The target is FAD assembly factor SdhE from Hyphomicrobiales.

Target sequence: MDMESDAHTVRLRRLKFRAWHRGIREMDLIFGRFADARLAELDEADLAAFEVLLDEQDKDVFSWYCGEVPLPPEHDTPFFAKLRAFPVHQM

Starting minibinder sequence: QSRIERIIRRHRRIIRSFLRAIRRAREEGDEEGEEEIRVLRRILIRYIRRLIKKIIEVEEEEAQQ

Predicted complex (target, then binder):
Amino acid sequence: MDMESDAHTVRLRRLKFRAWHRGIREMDLIFGRFADARLAELDEADLAAFEVLLDEQDKDVFSWYCGEVPLPPEHDTPFFAKLRAFPVHQM
Amino acid sequence: QSRIERIIRRHRRIIRSFLRAIRRAREEGDEEGEEEIRVLRRILIRYIRRLIKKIIEVEEEEAQQ
Repeated sequence: MDMESDAHTVRLRRLKFRAWHRGIREMDLIFGRFADARLAELDEADLAAFEVLLDEQDKDVFSWYCGEVPLPPEHDTPFFAKLRAFPVHQM
Repeated sequence: QSRIERIIRRHRRIIRSFLRAIRRAREEGDEEGEEEIRVLRRILIRYIRRLIKKIIEVEEEEAQQ
């Protein structure tokens, strides 16, 4: 119980860190602002999908995000739809 | 198309506000802030392009019916 709660907290902290420390600034903002706003609301399926996507190269993720390259089936998830719908560009 | 033009006009004001914010950050010597705003502007432009592409796809599907 407490170990499971502690592991979840560590997982979210690690996810937020990974989201903000990308190889290109576009992905810093896309992942990082999303994580700041939505990370605590994500269920297990969304968290797992986020972790899998964070393992991809930023150039690929950004091209999928923009719709310049078709989204691979393994990333065609409710999580990716939430990421794309999030208004990162709003100041 | 008229719908696409309205979307562009609505977002043109937002894009101009980014340009003003970039200028202000540059005048204040805020290099990190200026870069962040430029990145956000690029993301916005890609968002607008995706929205327009989606509208075109829907209109093409309707025209084929």

All the structures and outcomes here were predicted by a model, and none was measured in an experiment.

The first mutant was R26I/Y47L, which changed one residue in each of the binder's two helices. The model could not place the starting design on the target reliably, so neither Arg26 nor Tyr47 had contacts to go by. The pair ranked better and became the baseline. Leu47, on the second helix, rested against the target's Cys66, while Ile26 had no consistent partner on the target. A compact aliphatic side chain may have fitted beside the cysteine more easily than a tyrosine ring, but the mutations came together and neither can be credited alone.

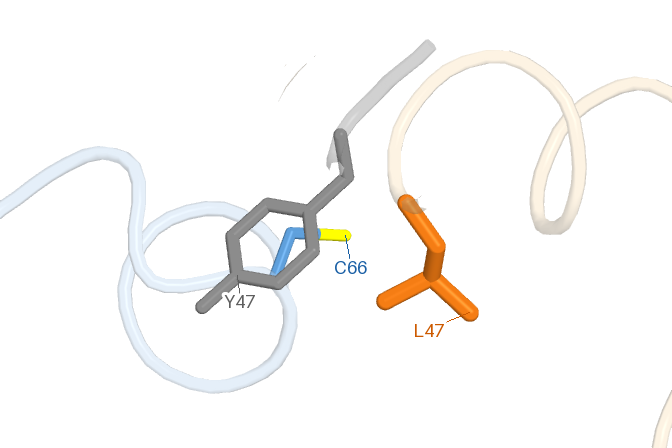
Y47L beside the target's Cys66, with the earlier binder superimposed on the new pose, the old side chain in gray, the new one in orange and the target residue in blue. Throughout, dashed lines are the polar contacts of just the one model drawn; the discussion ignores those that don't recur across predictions.

L40F enlarged a leucine on the second helix that lay against the target's Leu29. The ranking hardly moved, and Leu40 stayed. The phenylalanine touched both Leu29 and Arg33 of the target, and the binder's Ile14 picked up a contact with the target's Arg84. The site apparently had room for a nonpolar ring, though the added contact brought no clear benefit.

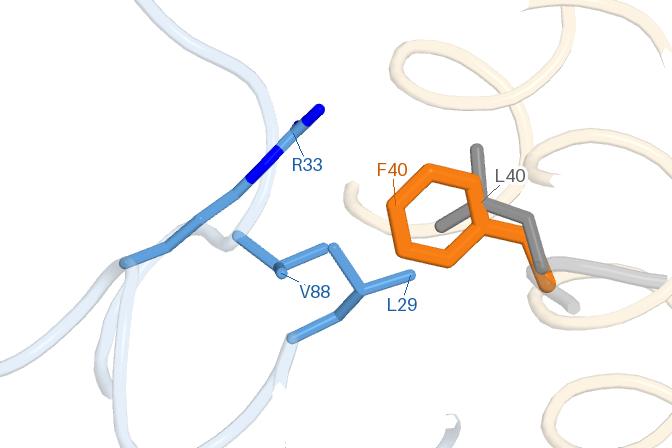
L40F with the target's Leu29, Arg33 and Val88.

R20Y/L40E changed that same leucine along with Arg20, which leaned on the target's His89 from the first helix. By the model, this mutant was far less likely to bind, and it was dropped. It had no dependable position on the target. Putting a carboxylate against the target's nonpolar Leu29 is a plausible cause, since the charge would lose water there, but the tyrosine may have contributed too.

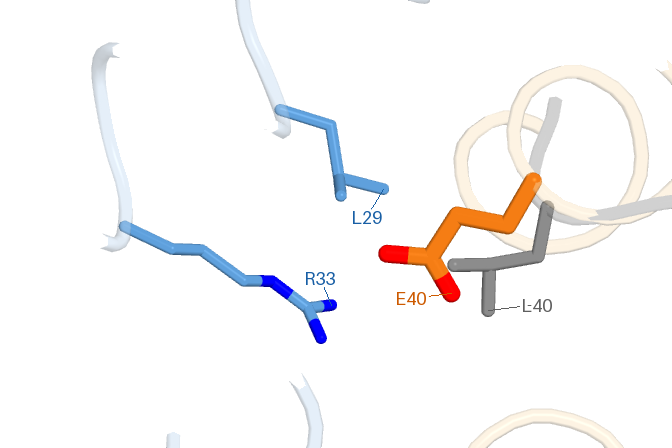
L40E superimposed on the baseline pose, near the target's Leu29 and Arg33.

Next came A21Y, at a first-helix alanine that also touched the target's His89. It ranked far worse than the baseline, and the model could no longer settle on a complex. Alanine lets a helix lie very close to its partner, so the likely trouble was a lack of space for a tyrosine ring.

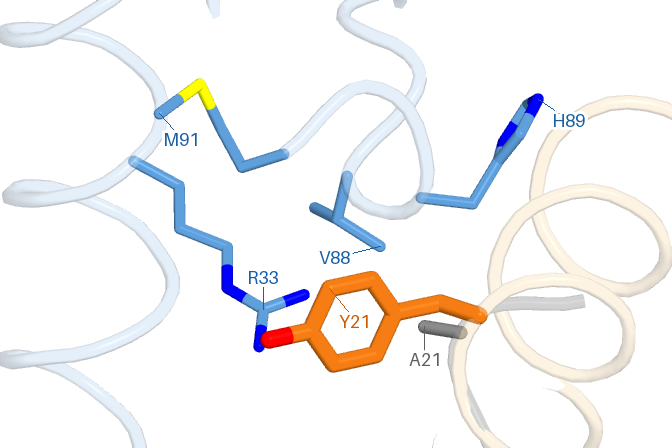
A21Y superimposed on the baseline pose, among the target's Arg33, Val88, His89 and Met91.

V39E/I43E replaced two residues a turn apart on the second helix. Val39 had sat against the target's Arg25, Glu26 and Leu29, and Ile43 against its Glu26, Ile30 and Phe62. The result was a far worse ranking, with no trustworthy binding arrangement. The glutamates would have brought charge into a largely nonpolar patch, right beside the target's own acidic Glu26. Either one might have been enough to do the damage.

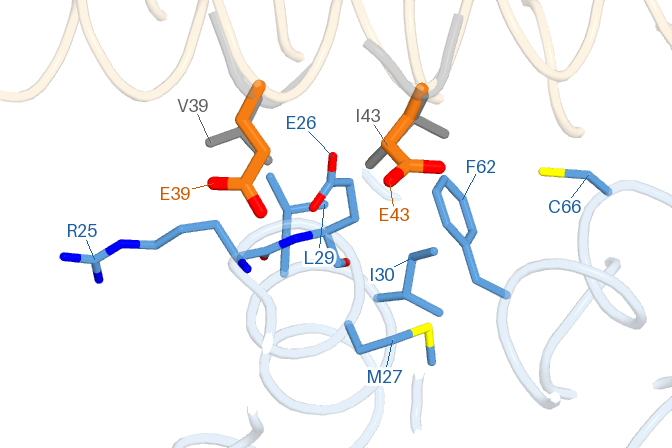
V39E/I43E superimposed on the baseline pose, with target residues including Arg25, Glu26, Leu29, Ile30 and Phe62.

L40M returned to the leucine facing the target's Leu29. The model judged this mutant much less likely to bind and could not dock it convincingly. That is a big effect for a conservative swap, given that phenylalanine had been tolerated. Perhaps the position needed the firmer shape of a branched or ring-bearing side chain, which flexible methionine lacks, but there were no contacts to check this against.

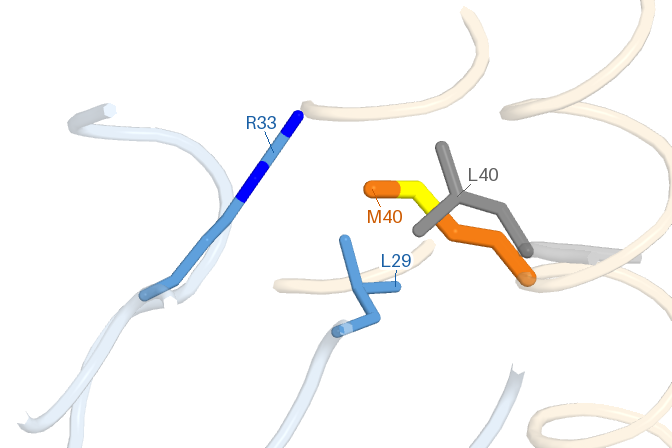
L40M next to the target's Leu29 and Arg33.

L47M made the same substitution at the leucine touching the target's Cys66. It too ranked far worse, leaving the binder's placement uncertain. Hydrophobic character alone was evidently insufficient. Leucine's compact, branched shape may have been what mattered, which would also fit the poorer showing of the tyrosine-bearing starting design.

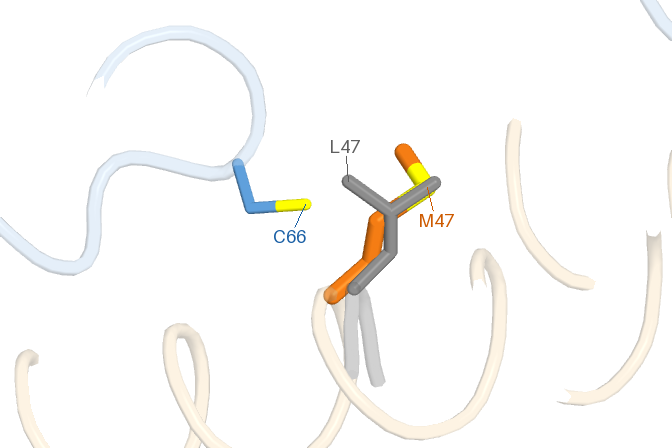
L47M next to the target's Cys66.

S17L/R24I altered two polar residues on the first helix. Ser17 had touched the target's Pro87 and hydrogen-bonded to its His89 and to the backbone of its Val88, while Arg24 had bonded to the backbone of His89. Binding became far less likely, by the model, and no well-defined complex emerged. Neither new side chain can form hydrogen bonds, so the binder probably lost its hold on this target loop, and leucine may also have crowded it. The separate effects were not resolved.

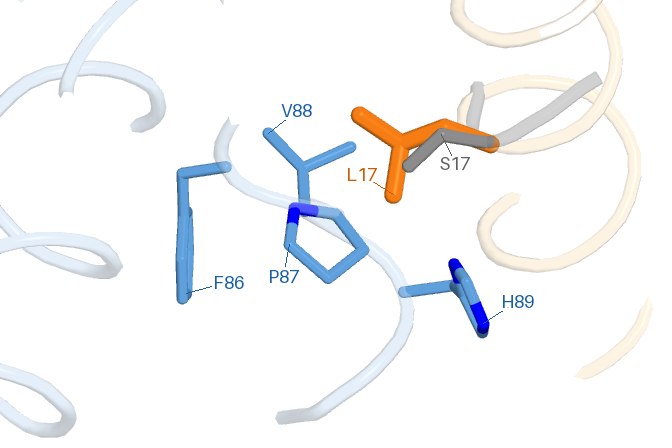
S17L superimposed on the baseline pose, along the target's Phe86, Pro87, Val88 and His89.

I14Q/E36F/L40Y spanned both helices. In the baseline, Ile14 met the target's Tyr65, Glu36 formed a salt bridge with its Arg33, and Leu40 met its Leu29. This mutant ranked far below the baseline and could not be positioned with any certainty. It removed a charge pair and added polar groups at two nonpolar contacts, and any of these changes could have been responsible.

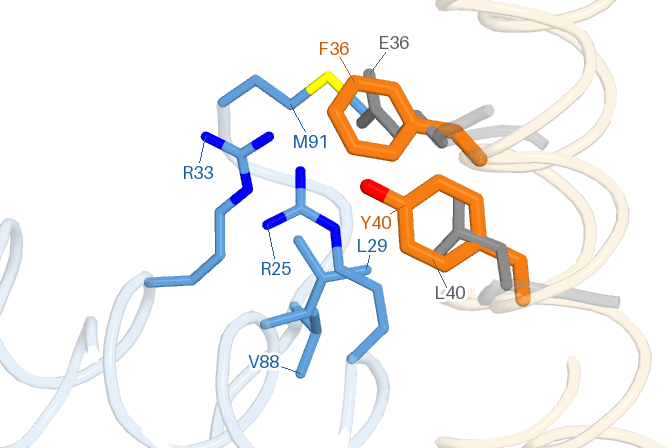
E36F/L40Y with the target's Arg25, Leu29, Arg33, Val88 and Met91.

E36P changed only the glutamate paired with the target's Arg33. The ranking fell steeply, and the model found no reliable fit. Proline cannot make the salt bridge, and it also lacks the backbone amide hydrogen that a helix uses for bonding. The loss could therefore reflect a distorted second helix as much as the missing charge.

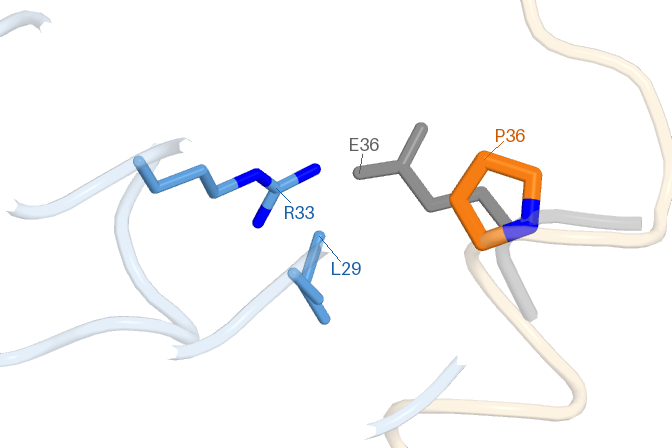
E36P near the target's Leu29 and Arg33.

One position over, E35K replaced a glutamate that formed a salt bridge with the target's Arg25. By the model, the mutant was far less likely to bind, and its place on the target became unclear. The simplest reading is that an attraction had turned into a repulsion between lysine and arginine. The baseline still carried only R26I/Y47L.

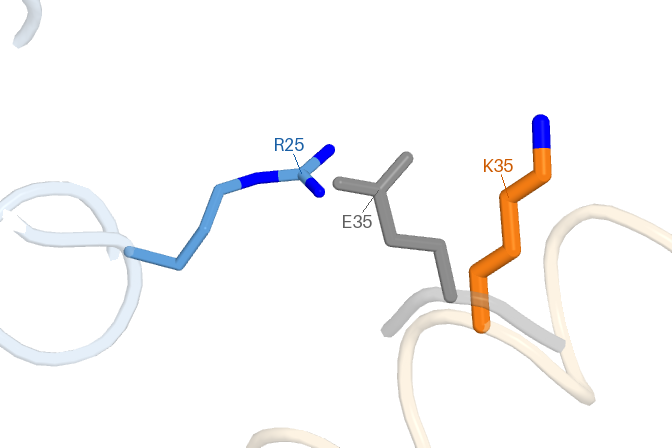
E35K opposite the target's Arg25.

R24Q changed the first-helix arginine that hydrogen-bonded to the backbone of the target's His89. This one ranked far better and took over as the baseline. Gln24 lay against the target's His89 and Gln90 and hydrogen-bonded to the backbone of Gln90. Along the same helix, Ala21 gained contact with the target's Val88, and Ile14 with its Arg84. A shorter, neutral side chain that could still donate a hydrogen bond probably let the helix sit more snugly along the loop.

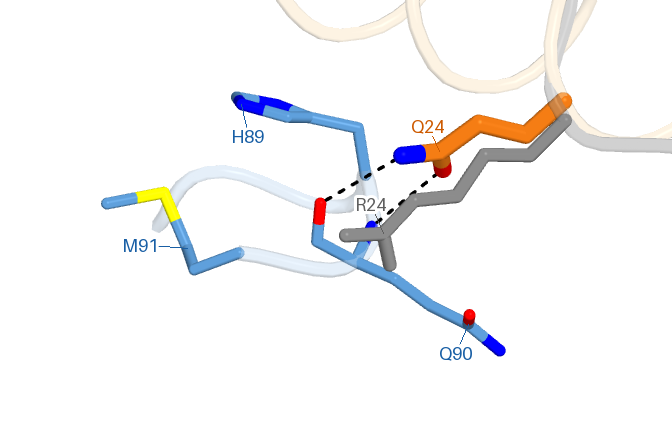
R24Q with the target's His89, Gln90 and Met91.

I14M was then made at the isoleucine that now rested on the target's Arg84. It was about as likely to bind as the baseline, by the model, and was not kept. Met14 reached both Tyr65 and Arg84 of the target, and the binder's His11 gained a hydrogen bond to the backbone of the target's Cys66. The binder's Arg10 also came up against Arg84, so repulsion between like charges may have offset those gains.

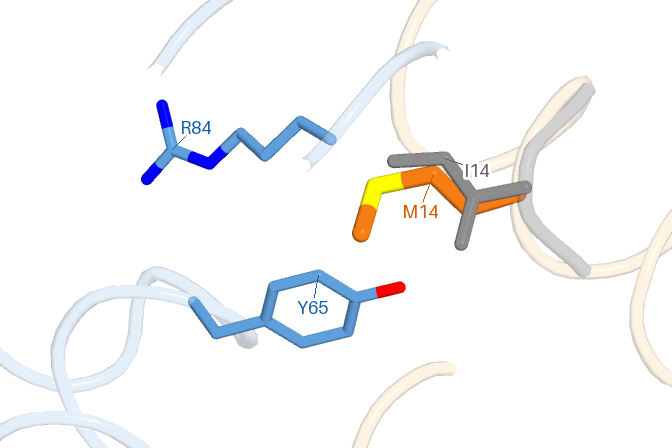
I14M with the target's Tyr65 and Arg84.

R20L swapped out the arginine lying against the target's His89. The ranking was essentially unchanged, so the baseline stood. Leu20 touched His89 just as the arginine had, although Gln24 lost its hydrogen bond to the backbone of the target's Gln90. This suggests that position 20 mainly supplied a surface for the histidine and did not need a positive charge.

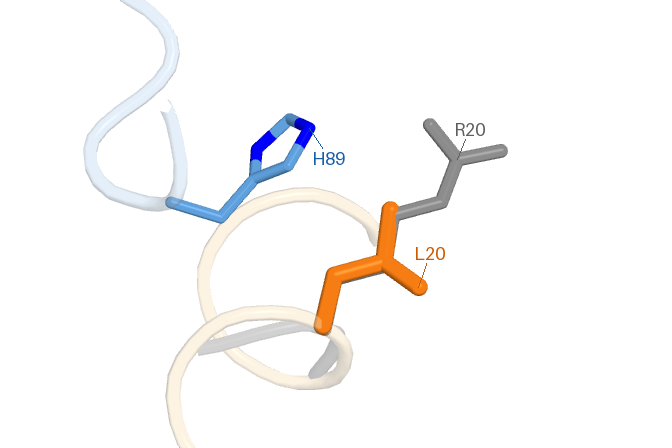
R20L beside the target's His89.

Q24E exchanged amide for acid at the glutamine that touched the target's His89 and Gln90 and bonded to the latter's backbone. The mutant ranked worse, and Gln24 was retained. Glu24 only grazed His89, and the hydrogen bond was gone. The two side chains are nearly the same size, but a charged glutamate cannot donate a hydrogen bond to a backbone carbonyl, which is the likely explanation.

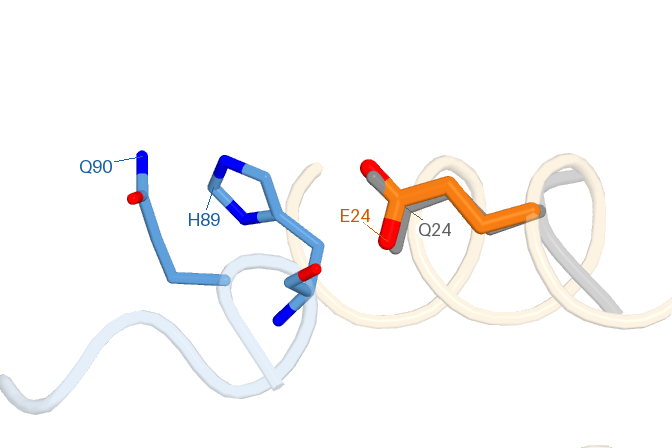
Q24E with the target's His89 and Gln90.

In I14E/F18W, the binder residues replaced were Ile14, which touched the target's Arg84, and Phe18, which sat against its Tyr65 and Val88. The model rated this mutant far less likely to bind. Glu14 did form a salt bridge with Arg84, but Trp18 lay against Val88 and His89 and no longer met Tyr65. Other binder residues changed partners as well: Ser17 lost its bond to the Val88 backbone and gained one to Gln90, Arg20 left His89, Ala21 left Val88, and Leu40 picked up His89. The larger ring may have pushed the target loop out of register, although the glutamate cannot be ruled out. Either way, a new salt bridge did not guarantee a better design.

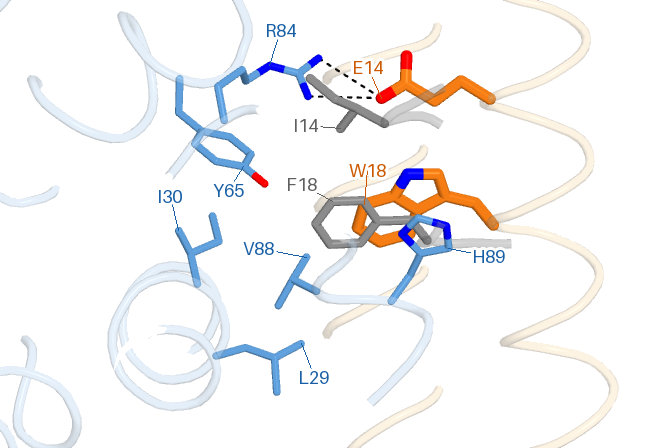
I14E/F18W among the target's Leu29, Ile30, Tyr65, Arg84, Val88 and His89.

H11Y/I14M/R20L combined three mutations on the first helix. His11 had hydrogen-bonded to the target's Arg84, Ile14 had rested on that same arginine, and Arg20 had touched the target's His89. The combination ranked better, and all three were carried into the new baseline. Tyr11 lay against the target's Cys66 and hydrogen-bonded to its backbone, Met14 met the target's Tyr65, and Leu20 kept the His89 contact. The binder's Arg10 again pressed close to Arg84. Since I14M and R20L had each made little difference alone, the tyrosine's reach to Cys66 is a reasonable explanation, but H11Y was never tried by itself and may have depended on the others.

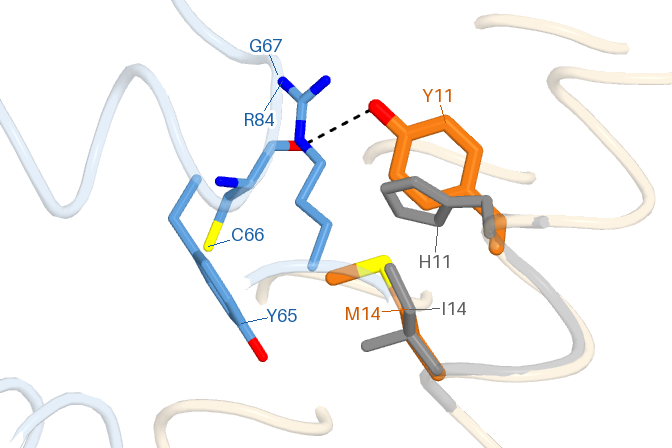
H11Y/I14M with the target's Tyr65, Cys66, Gly67 and Arg84.

R50A shortened a second-helix arginine that lay along the target's Gly67 and Glu68 and hydrogen-bonded to the backbone of Gly67. By the model, the mutant was more likely to bind, and it became the baseline. Ala50 touched the target's Cys66, and the binder's Arg46 gained contacts with Cys66 and Glu68. The binder's Arg10 stopped pressing on the target's Arg84, though the charges remained close. Removing the long side chain may have let the helix approach Cys66 and made room for Arg46 to take over at Glu68.

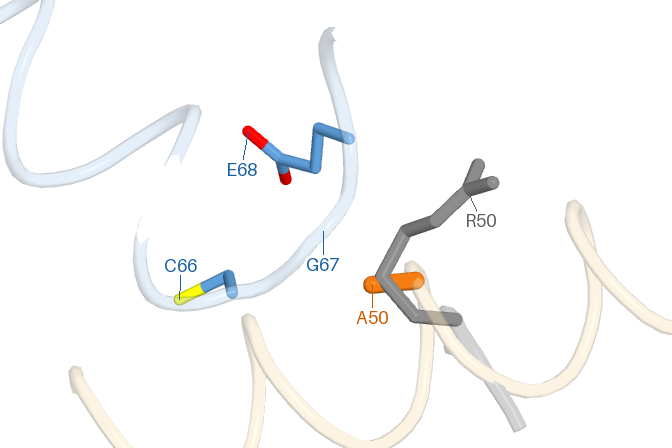
R50A with the target's Cys66, Gly67 and Glu68.

The best design overall was therefore H11Y/I14M/R20L/R24Q/R26I/Y47L/R50A. It ranked far better than the starting design, and its interface was predicted with confidence.

Final sequence: QSRIERIIRRYRRMIRSFLLAIRQAIEEGDEEGEEEIRVLRRILIRLIRALIKKIIEVEEEEAQQ

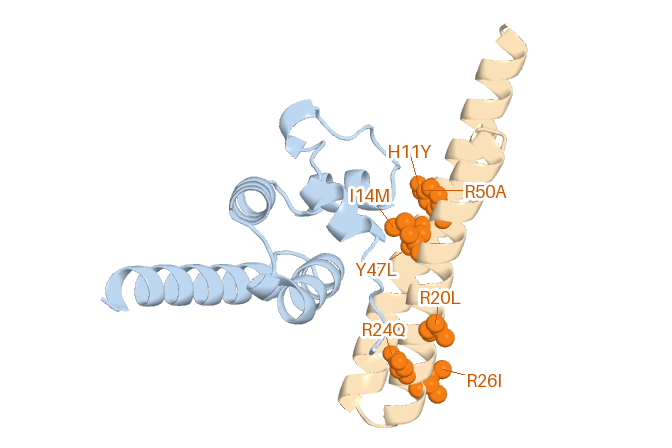
The whole final complex, with the target in pale blue, the binder in pale orange and the side chains that differ from the start as orange spheres.

For a binder to this target, the predictions favored two helices with different jobs. The first followed the target's loop from Pro87 to Gln90, with Ser17 and a neutral hydrogen-bond donor, Gln24, engaging the loop's backbone. A small Ala21 fitted against the target's Val88 and His89, and Phe18 spanned its Tyr65 and Val88. Binder position 14 accepted isoleucine or methionine and position 20 arginine or leucine, while Tyr11, which bonded to the target's Cys66 backbone, was favored in combination with Met14 and Leu20.

On the second helix, the predictions favored a nonpolar stripe edged with complementary charges. The binder's Val39, Leu40 and Ile43 covered the target's Leu29, Ile30 and Phe62, with phenylalanine also acceptable at 40, and Leu47 and a small Ala50 met its Cys66. Around them, the binder's Glu35, Glu36, Arg42 and Arg46 paired with the target's Arg25, Arg33, Glu26 and Glu68, respectively, although positions 42 and 46 were never varied.

The single changes to avoid, by the model, were tyrosine at binder position 21, glutamate at 24, lysine at 35, proline at 36 and methionine at 40 or 47. Acids in the nonpolar stripe, nonpolar replacements at 17 and 24, and glutamate at 14 with tryptophan at 18 were also disfavored, though that evidence came only from combined mutations.